A proline at the tip of a short helix marks this site on a tail assembly chaperone, with aromatic and acidic side chains close by. The binder is a helical minibinder of 92 residues. Nothing here is measured in a lab: the structures and the effect of each swap are computed.

Target: MPVMKKEIELDDGRKIWVRQASGMERLKITNIQGKAFRKMRHAGSPEDWTDEQNEEFALIVDEMGGGIESQISTWVPPCILDEDIDPNMLTFDELNTILQFVRGDDTEGSVPFQSSS

Starting binder: STVAEEAAALRGLLNDPDYRKLSPESRRVIRQAIRVFLDKLSRGGVDDPRYLRQLRRLFRKIIRAKGGLEEVAKHVNFIQARVDFVILWARQ

Computed backbone of the complex, before any changes:
Amino acid sequence: MPVMKKEIELDDGRKIWVRQASGMERLKITNIQGKAFRKMRHAGSPEDWTDEQNEEFALIVDEMGGGIESQISTWVPPCILDEDIDPNMLTFDELNTILQFVRGDDTEGSVPFQSSS
Amino acid sequence: STVAEEAAALRGLLNDPDYRKLSPESRRVIRQAIRVFLDKLSRGGVDDPRYLRQLRRLFRKIIRAKGGLEEVAKHVNFIQARVDFVILWARQ
Repeated sequence: MPVMKKEIELDDGRKIWVRQASGMERLKITNIQGKAFRKMRHAGSPEDWTDEQNEEFALIVDEMGGGIESQISTWVPPCILDEDIDPNMLTFDELNTILQFVRGDDTEGSVPFQSSS
Repeated sequence: STVAEEAAALRGLLNDPDYRKLSPESRRVIRQAIRVFLDKLSRGGVDDPRYLRQLRRLFRKIIRAKGGLEEVAKHVNFIQARVDFVILWARQ
């Protein structure tokens, strides 16, 4: 599956291009989730987890750098294709929307990304 | 209950009075997450309604907590990690 890109509209009406995380970048996310799961071995099968156990998993993911603030700071800036955009000047809603695309959570409206270099 | 029934129940949270009282930004985040997560589970071959029941309970907690956008997005991000893991687990 090729890396995708899409145009995202900012709150002020500007449109910017963003790409998805690469396969190697996505592997880092998968590794955090796998490590967090191994720490949940006491909880048994995931389909039977209680709400408290799901929250425990979420906290472990967060502690390992999988939380939303760490994901935004680490993974969003390299995926913004418009180099004159300062990620520090984007709203949280804008950053969260970008993050959802970066992680592959929402591919609607995307097209293949081709590196010119 | 079936996967289809649990999916309908999860989507039904968008009619919950507490959901309707959330900010437009928070409502959009929740609505989009429900759509995306159901699509990911379906494409991932997850056909066990227990996972969808868990999602419904987790989203209901977010809606009832009546947090601001950042708290809503933080908790939706935690659910996303759960969904991605469930898909990996289901492939074993």

That proline is the target's P46. The binder meets the site mostly through its third, fourth and fifth helices. All swaps are in the binder, and each round starts from the best design so far.

Round 1 is W89->R in helix 5, where the tryptophan rests on the target's F37 and P46. Predicted binding strength grows, and the swap stays. The arginine hydrogen-bonds to S45 and forms a salt bridge with E47, so a positive charge probably suits this acidic edge, although other binder contacts shift too.

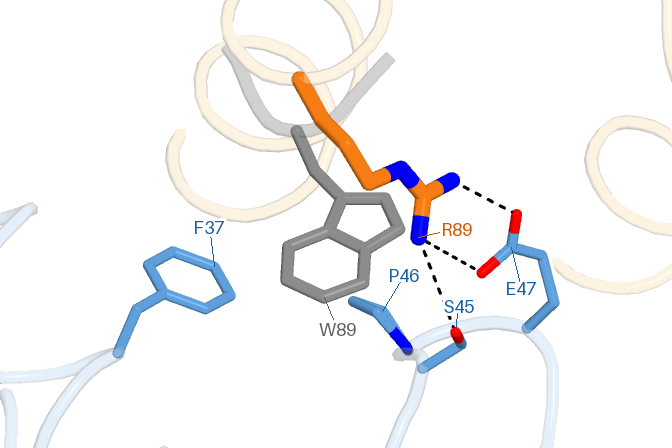
W89->R beside the target's F37, S45, P46 and E47, with the old side chain gray, the new one orange and target residues blue. In every panel, a dashed line is a polar contact in that particular model; the text goes by what most predictions agree on, which may be fewer bonds.

Round 2 is Q80->R in helix 5, replacing a glutamine that hydrogen-bonds to the target's R103 and D105. With it, the model expects binding to improve, so it is kept. The arginine reaches R103's backbone and forms a salt bridge with D105, which apparently outweighs having two positive charges side by side.

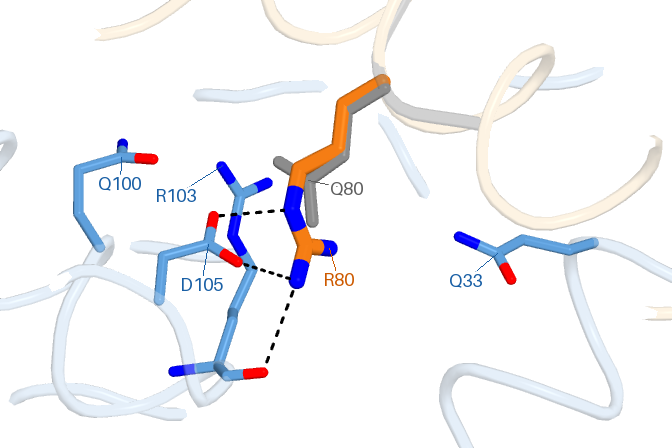
Q80->R with the target's Q100, R103 and D105.

Round 3 is Q32->H + L88->W, in helices 3 and 5, where neither old residue has a steady target contact. The target is predicted to be bound better, and both carry forward. The histidine lies against the target's Q100 and hydrogen-bonds to D106, while the tryptophan has no lasting partner in this model. That suggests the histidine is responsible, but neither is tested alone.

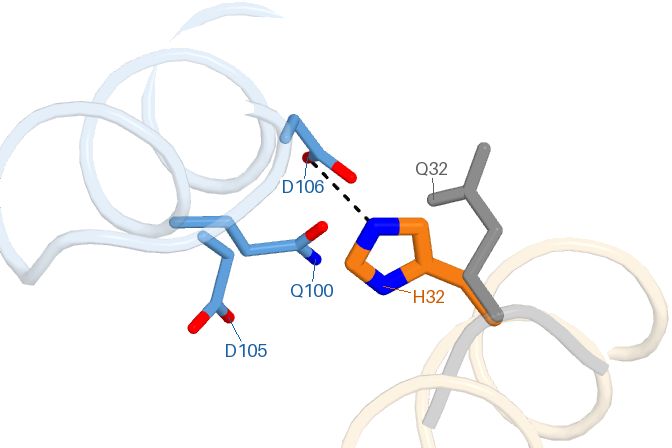
Q32->H near the target's Q100, D105 and D106.

Round 4 is R82->F in helix 5. The arginine hydrogen-bonds to the target's N54 and P46 backbone, and touches W49 and F57. Judged against the best design so far, the modelled hold is looser, so the swap is dropped. The ring meets P46 and W49 but cannot make either hydrogen bond, a likely cost in this setting.

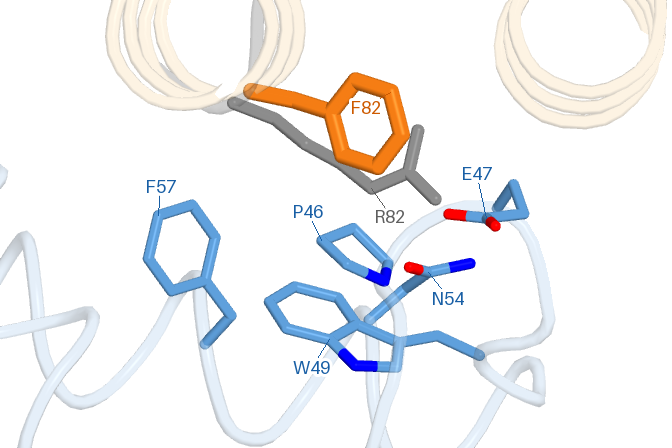
R82->F among the target's P46, W49, N54 and F57.

Round 5 is E25->Y + A73->L + F78->L. On the target, the glutamate grazes D93, the alanine sits on F92, and the phenylalanine covers A58, V61 and D62. The set appears to impair predicted binding severely and is discarded. The tyrosine touches D93, leucine 73 reaches F92 and N96, and leucine 78 shifts from D62 toward F57. Altered packing in helix 5 may be the trouble, but the contacts single out no swap.

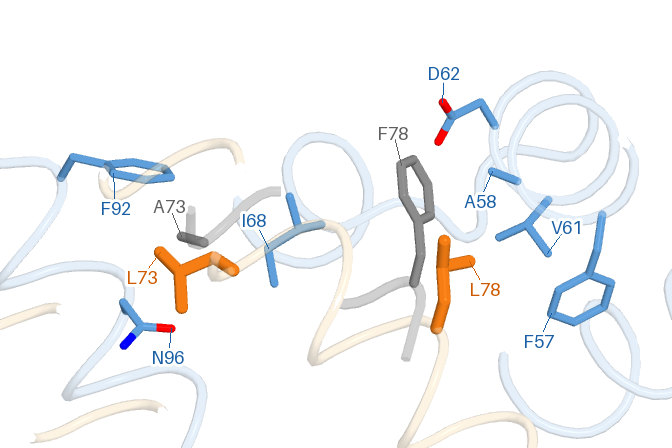
F78->L and A73->L with the target's F57, A58, V61, D62, F92 and N96.

Round 6 is H32->E + R80->Q + D84->L. The histidine bonds to the target's D106, the arginine to D105 and the R103 backbone, and the aspartate pairs with R103. Calculations indicate that this strongly disfavors the complex, and it is set aside. The model finds no reliable placement, so new contacts cannot be read. Removing two salt bridges while putting an acid near D106 is a plausible cause.

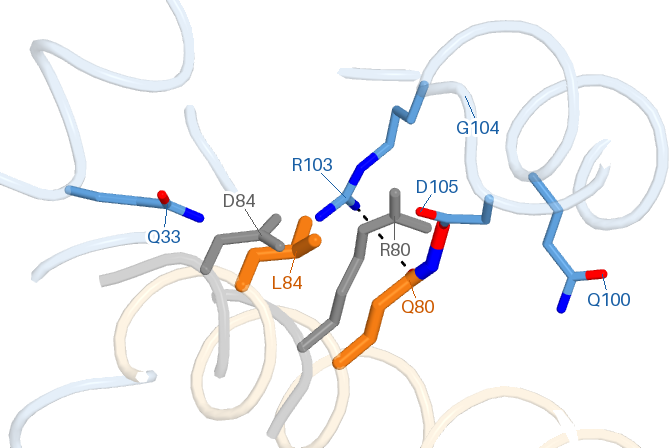
R80->Q and D84->L near the target's Q33, R103 and D105.

Round 7 is Y51->K + R57->N + R82->V. The first two, in helix 4, respectively touch the target's E47 and pair with D51, while arginine 82 spans P46, W49, N54 and F57. Predicted binding strength shrinks sharply, and none is kept. The lysine gains a salt bridge to E47, but the asparagine loses D51 and the valine reaches only P46. The shorter side chains probably give up more than the lysine adds.

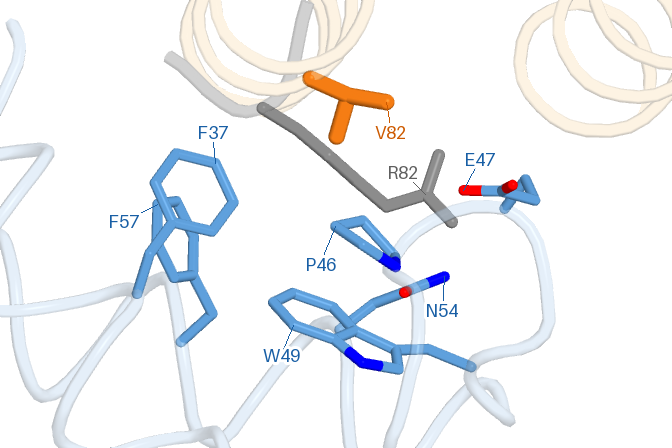
R82->V with the target's P46, W49, N54 and F57.

Round 8 is L69->P + F78->G + R80->E, all in helix 5. The leucine touches the target's F92 and D93, the phenylalanine covers A58, V61 and D62, and the arginine pairs with D105. With these in, binding is expected to weaken greatly, so they go. The proline keeps only F92, the glycine hardly reaches the target, and the glutamate pairs with R103 but faces D105's negative charge. Proline and glycine also tend to destabilize helices, so any of the three could contribute.

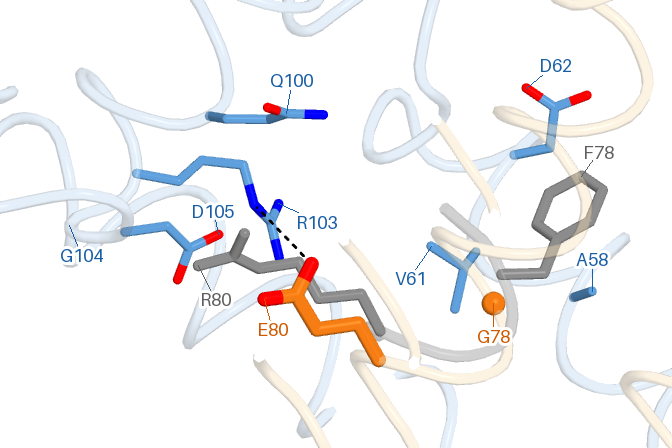
R80->E and F78->G with the target's A58, V61, D62, R103 and D105.

Round 9 is F78->H + R82->F + F85->Y. Phenylalanine 78 lies over the target's A58, V61 and D62, arginine 82 bonds to P46 and N54, and phenylalanine 85 touches just F37. The target is predicted to be bound better, and all three carry forward. The histidine hydrogen-bonds to D62 and the new phenylalanine meets P46 and W49. The tyrosine contacts F37, M40, P46, W49 and F57 and bonds to M40's backbone. Since R82->F alone fared worse, its companions likely either compensate for it or give its ring a better setting.

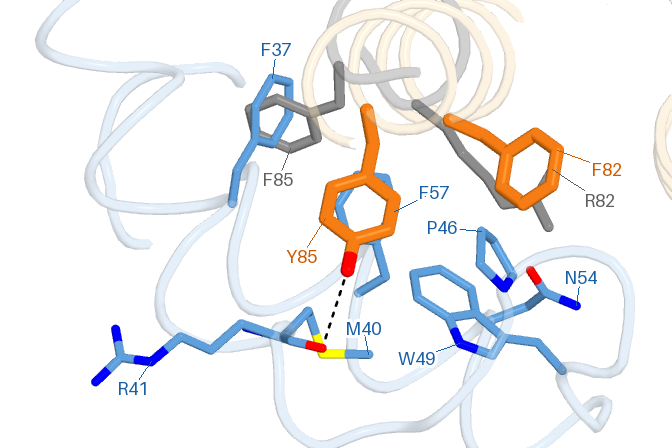
F85->Y and R82->F among the target's F37, M40, P46, W49 and F57.

Round 10 is D39->R + L69->S + K74->R. The aspartate, in helix 3, has no steady partner, the leucine touches the target's F92 and D93, and the lysine rests on I68. The modelled hold is neither firmer nor looser, so nothing is adopted. Position 39 stays unengaged, the serine hydrogen-bonds to D93, and arginine 74 adds a salt bridge to E69. These gains may offset losing leucine's contact with F92 and the bridge from the binder's R28 to D93.

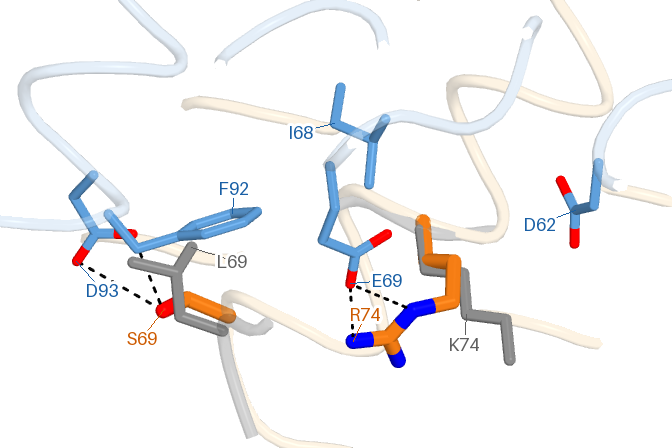
K74->R and L69->S with the target's I68, E69, F92 and D93.

Round 11 is V36->H + D84->S + R89->Y. The valine touches the target's D105, the aspartate now meets Q33 and F37, and the arginine contacts P46 and G44's backbone. The set appears to leave predicted binding about the same and is not kept. The histidine and serine retain the old partners, and the tyrosine lies along G44, S45 and P46, bonding to S45. Similar coverage probably explains the tie.

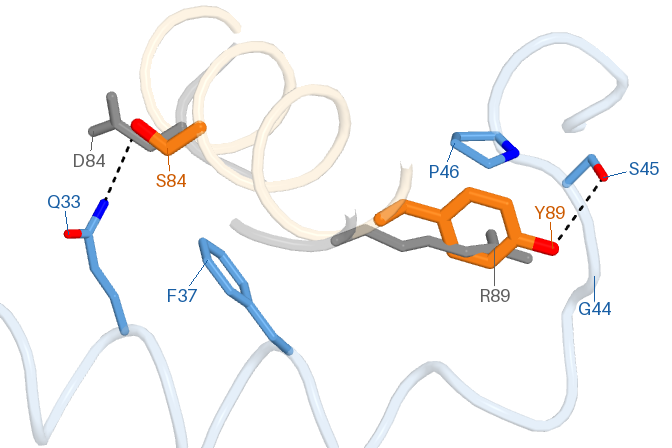
R89->Y and D84->S with the target's Q33, F37, G44, S45 and P46.

Round 12 is Q54->L + L69->F + F82->G. The glutamine, in helix 4, bonds to the target's backbone at P46, E47 and W49. The leucine touches F92 and D93, and the phenylalanine sits on P46 and W49. Calculations indicate a strongly disfavored complex, so the set is rejected. Phenylalanine 69 keeps the old partners, but leucine 54 cannot make the backbone bonds and the glycine loses P46 and W49. Stripping that patch from two sides is the likely cause.

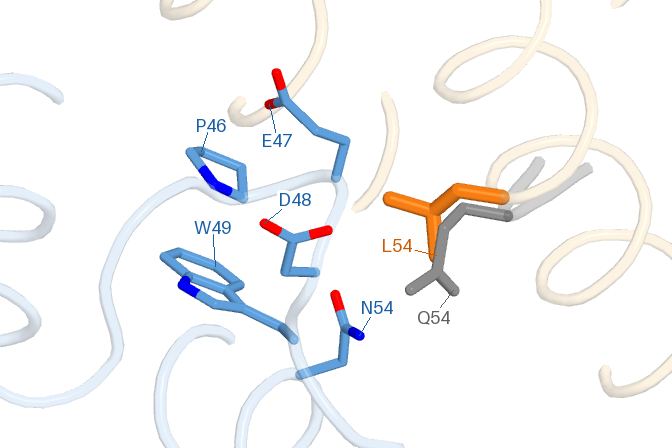
Q54->L beside the target's P46, E47 and W49.

Round 13 is A73->L alone, at the alanine facing the target's F92. Predicted binding strength shrinks, and the alanine stays. The leucine reaches F92 and N96, but the binder's L69 loses F92. The extra bulk seems to displace a useful neighbor, which may also be part of what happens in round 5.

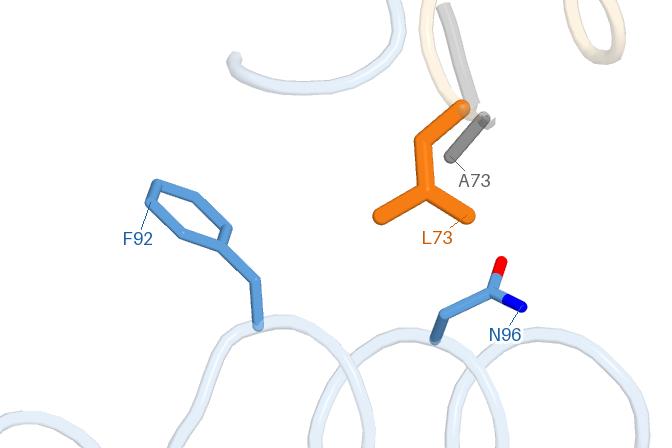
A73->L with the target's F92 and N96.

Round 14 is Y51->L + E70->Y. The tyrosine touches the target's P46 and bonds to E47, while the glutamate, in helix 5, touches F92 and sits near the like-charged E69. Binding is expected to stay about the same, and neither is kept. The leucine still covers P46 and E47 without the bond, and the new tyrosine keeps F92 and bonds to E69. The changes could be small or could cancel.

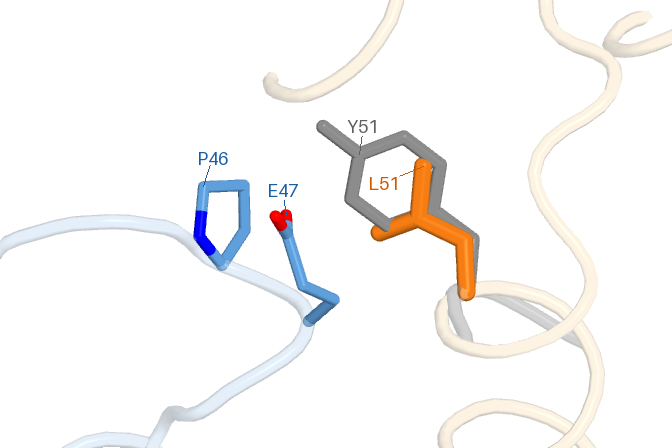
Y51->L against the target's P46 and E47.

Round 15 is E25->Q in helix 3, where the glutamate touches the target's D93. The target is predicted to be bound about as well as before, so the glutamate stays. Glutamine makes the same contact, suggesting that this negative charge matters little.

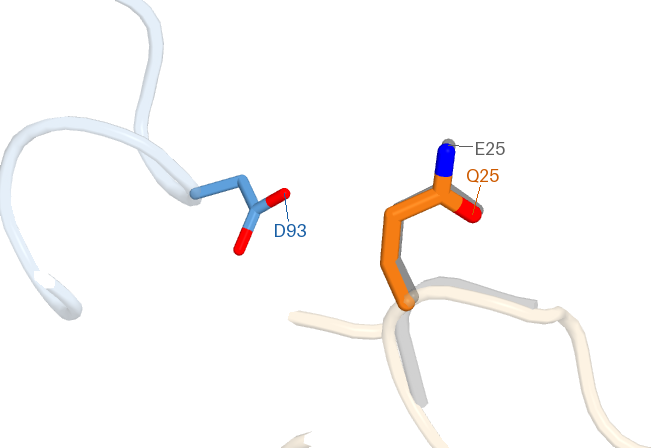
E25->Q beside the target's D93.

Round 16 is L69->S + V86->A, replacing helix 5 residues that touch the target's F92 and D93, and its P46, respectively. The modelled hold is looser, and the pair is dropped. The serine again bonds to D93 as the binder's R28 loses its bridge there, and the alanine falls short of P46. The serine's tie in round 10 points toward the lost valine, though other swaps may have masked a cost there.

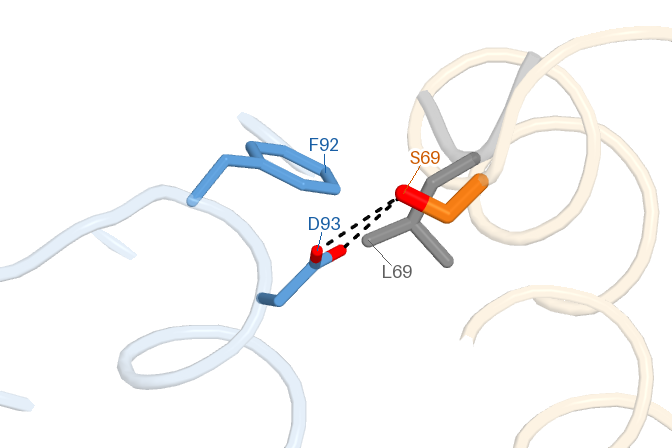
L69->S with the target's F92 and D93.

Round 17 is E70->Y alone, at the glutamate near the target's E69 and F92. It appears to have no real effect on predicted binding and is left out. The tyrosine removes the charge clash and bonds to E69, so the contacts don't explain the tie. It does suggest that Y51->L is also near neutral in round 14.

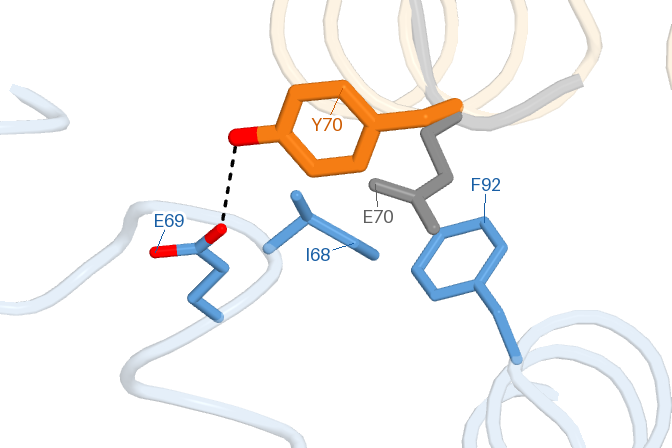
E70->Y with the target's I68, E69 and F92.

Round 18 is K40->F in helix 3, where the lysine only brushes the target's D105. Calculations indicate that it is neutral toward complex formation, and the lysine stays. The ring lies against D105, but an acid probably offers it little.

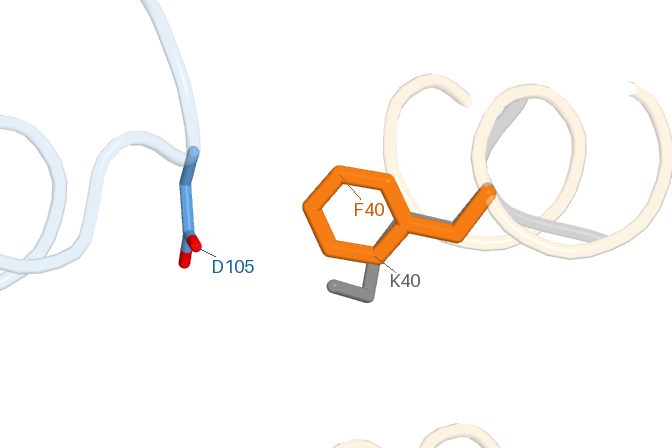
K40->F beside the target's D105.

The best design overall comes from round 9 and carries Q32->H + F78->H + Q80->R + R82->F + F85->Y + L88->W + W89->R. Its predicted binding is far better than the start's, with a confidently modelled interface in which its W88 now touches the target's F37 and R38.

Final binder: STVAEEAAALRGLLNDPDYRKLSPESRRVIRHAIRVFLDKLSRGGVDDPRYLRQLRRLFRKIIRAKGGLEEVAKHVNHIRAFVDYVIWRARQ

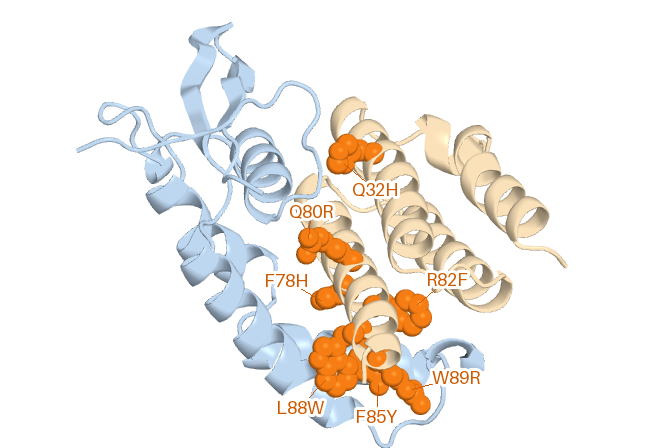
The whole final complex, with the target pale blue, the binder pale orange and side chains that differ from the start as orange spheres.

So what does this target want? The predictions favor a well-filled patch around its F37, P46, W49 and F57, with aromatics at binder positions 82 and 85 (adopted together with histidine at 78, facing D62), valine at 86, and glutamine at 54 bonding to the backbone. Around that core they favor polar partners: arginine at 80 for D105, histidine at 32 for D106 (adopted with tryptophan at 88), and arginine, or perhaps tyrosine, at 89 along the G44 loop. Against the target's F92, they favor a small alanine at 73 beside leucine at 69. Binder positions 25, 40, 51 and 70 look more forgiving.

The predictions argue against bulk at 73 and against phenylalanine at 82 without its companions. On the evidence of combined swaps only, they also discourage small residues at 82 or 86, glycine or proline in helix 5, and acids facing the target's D105 and D106.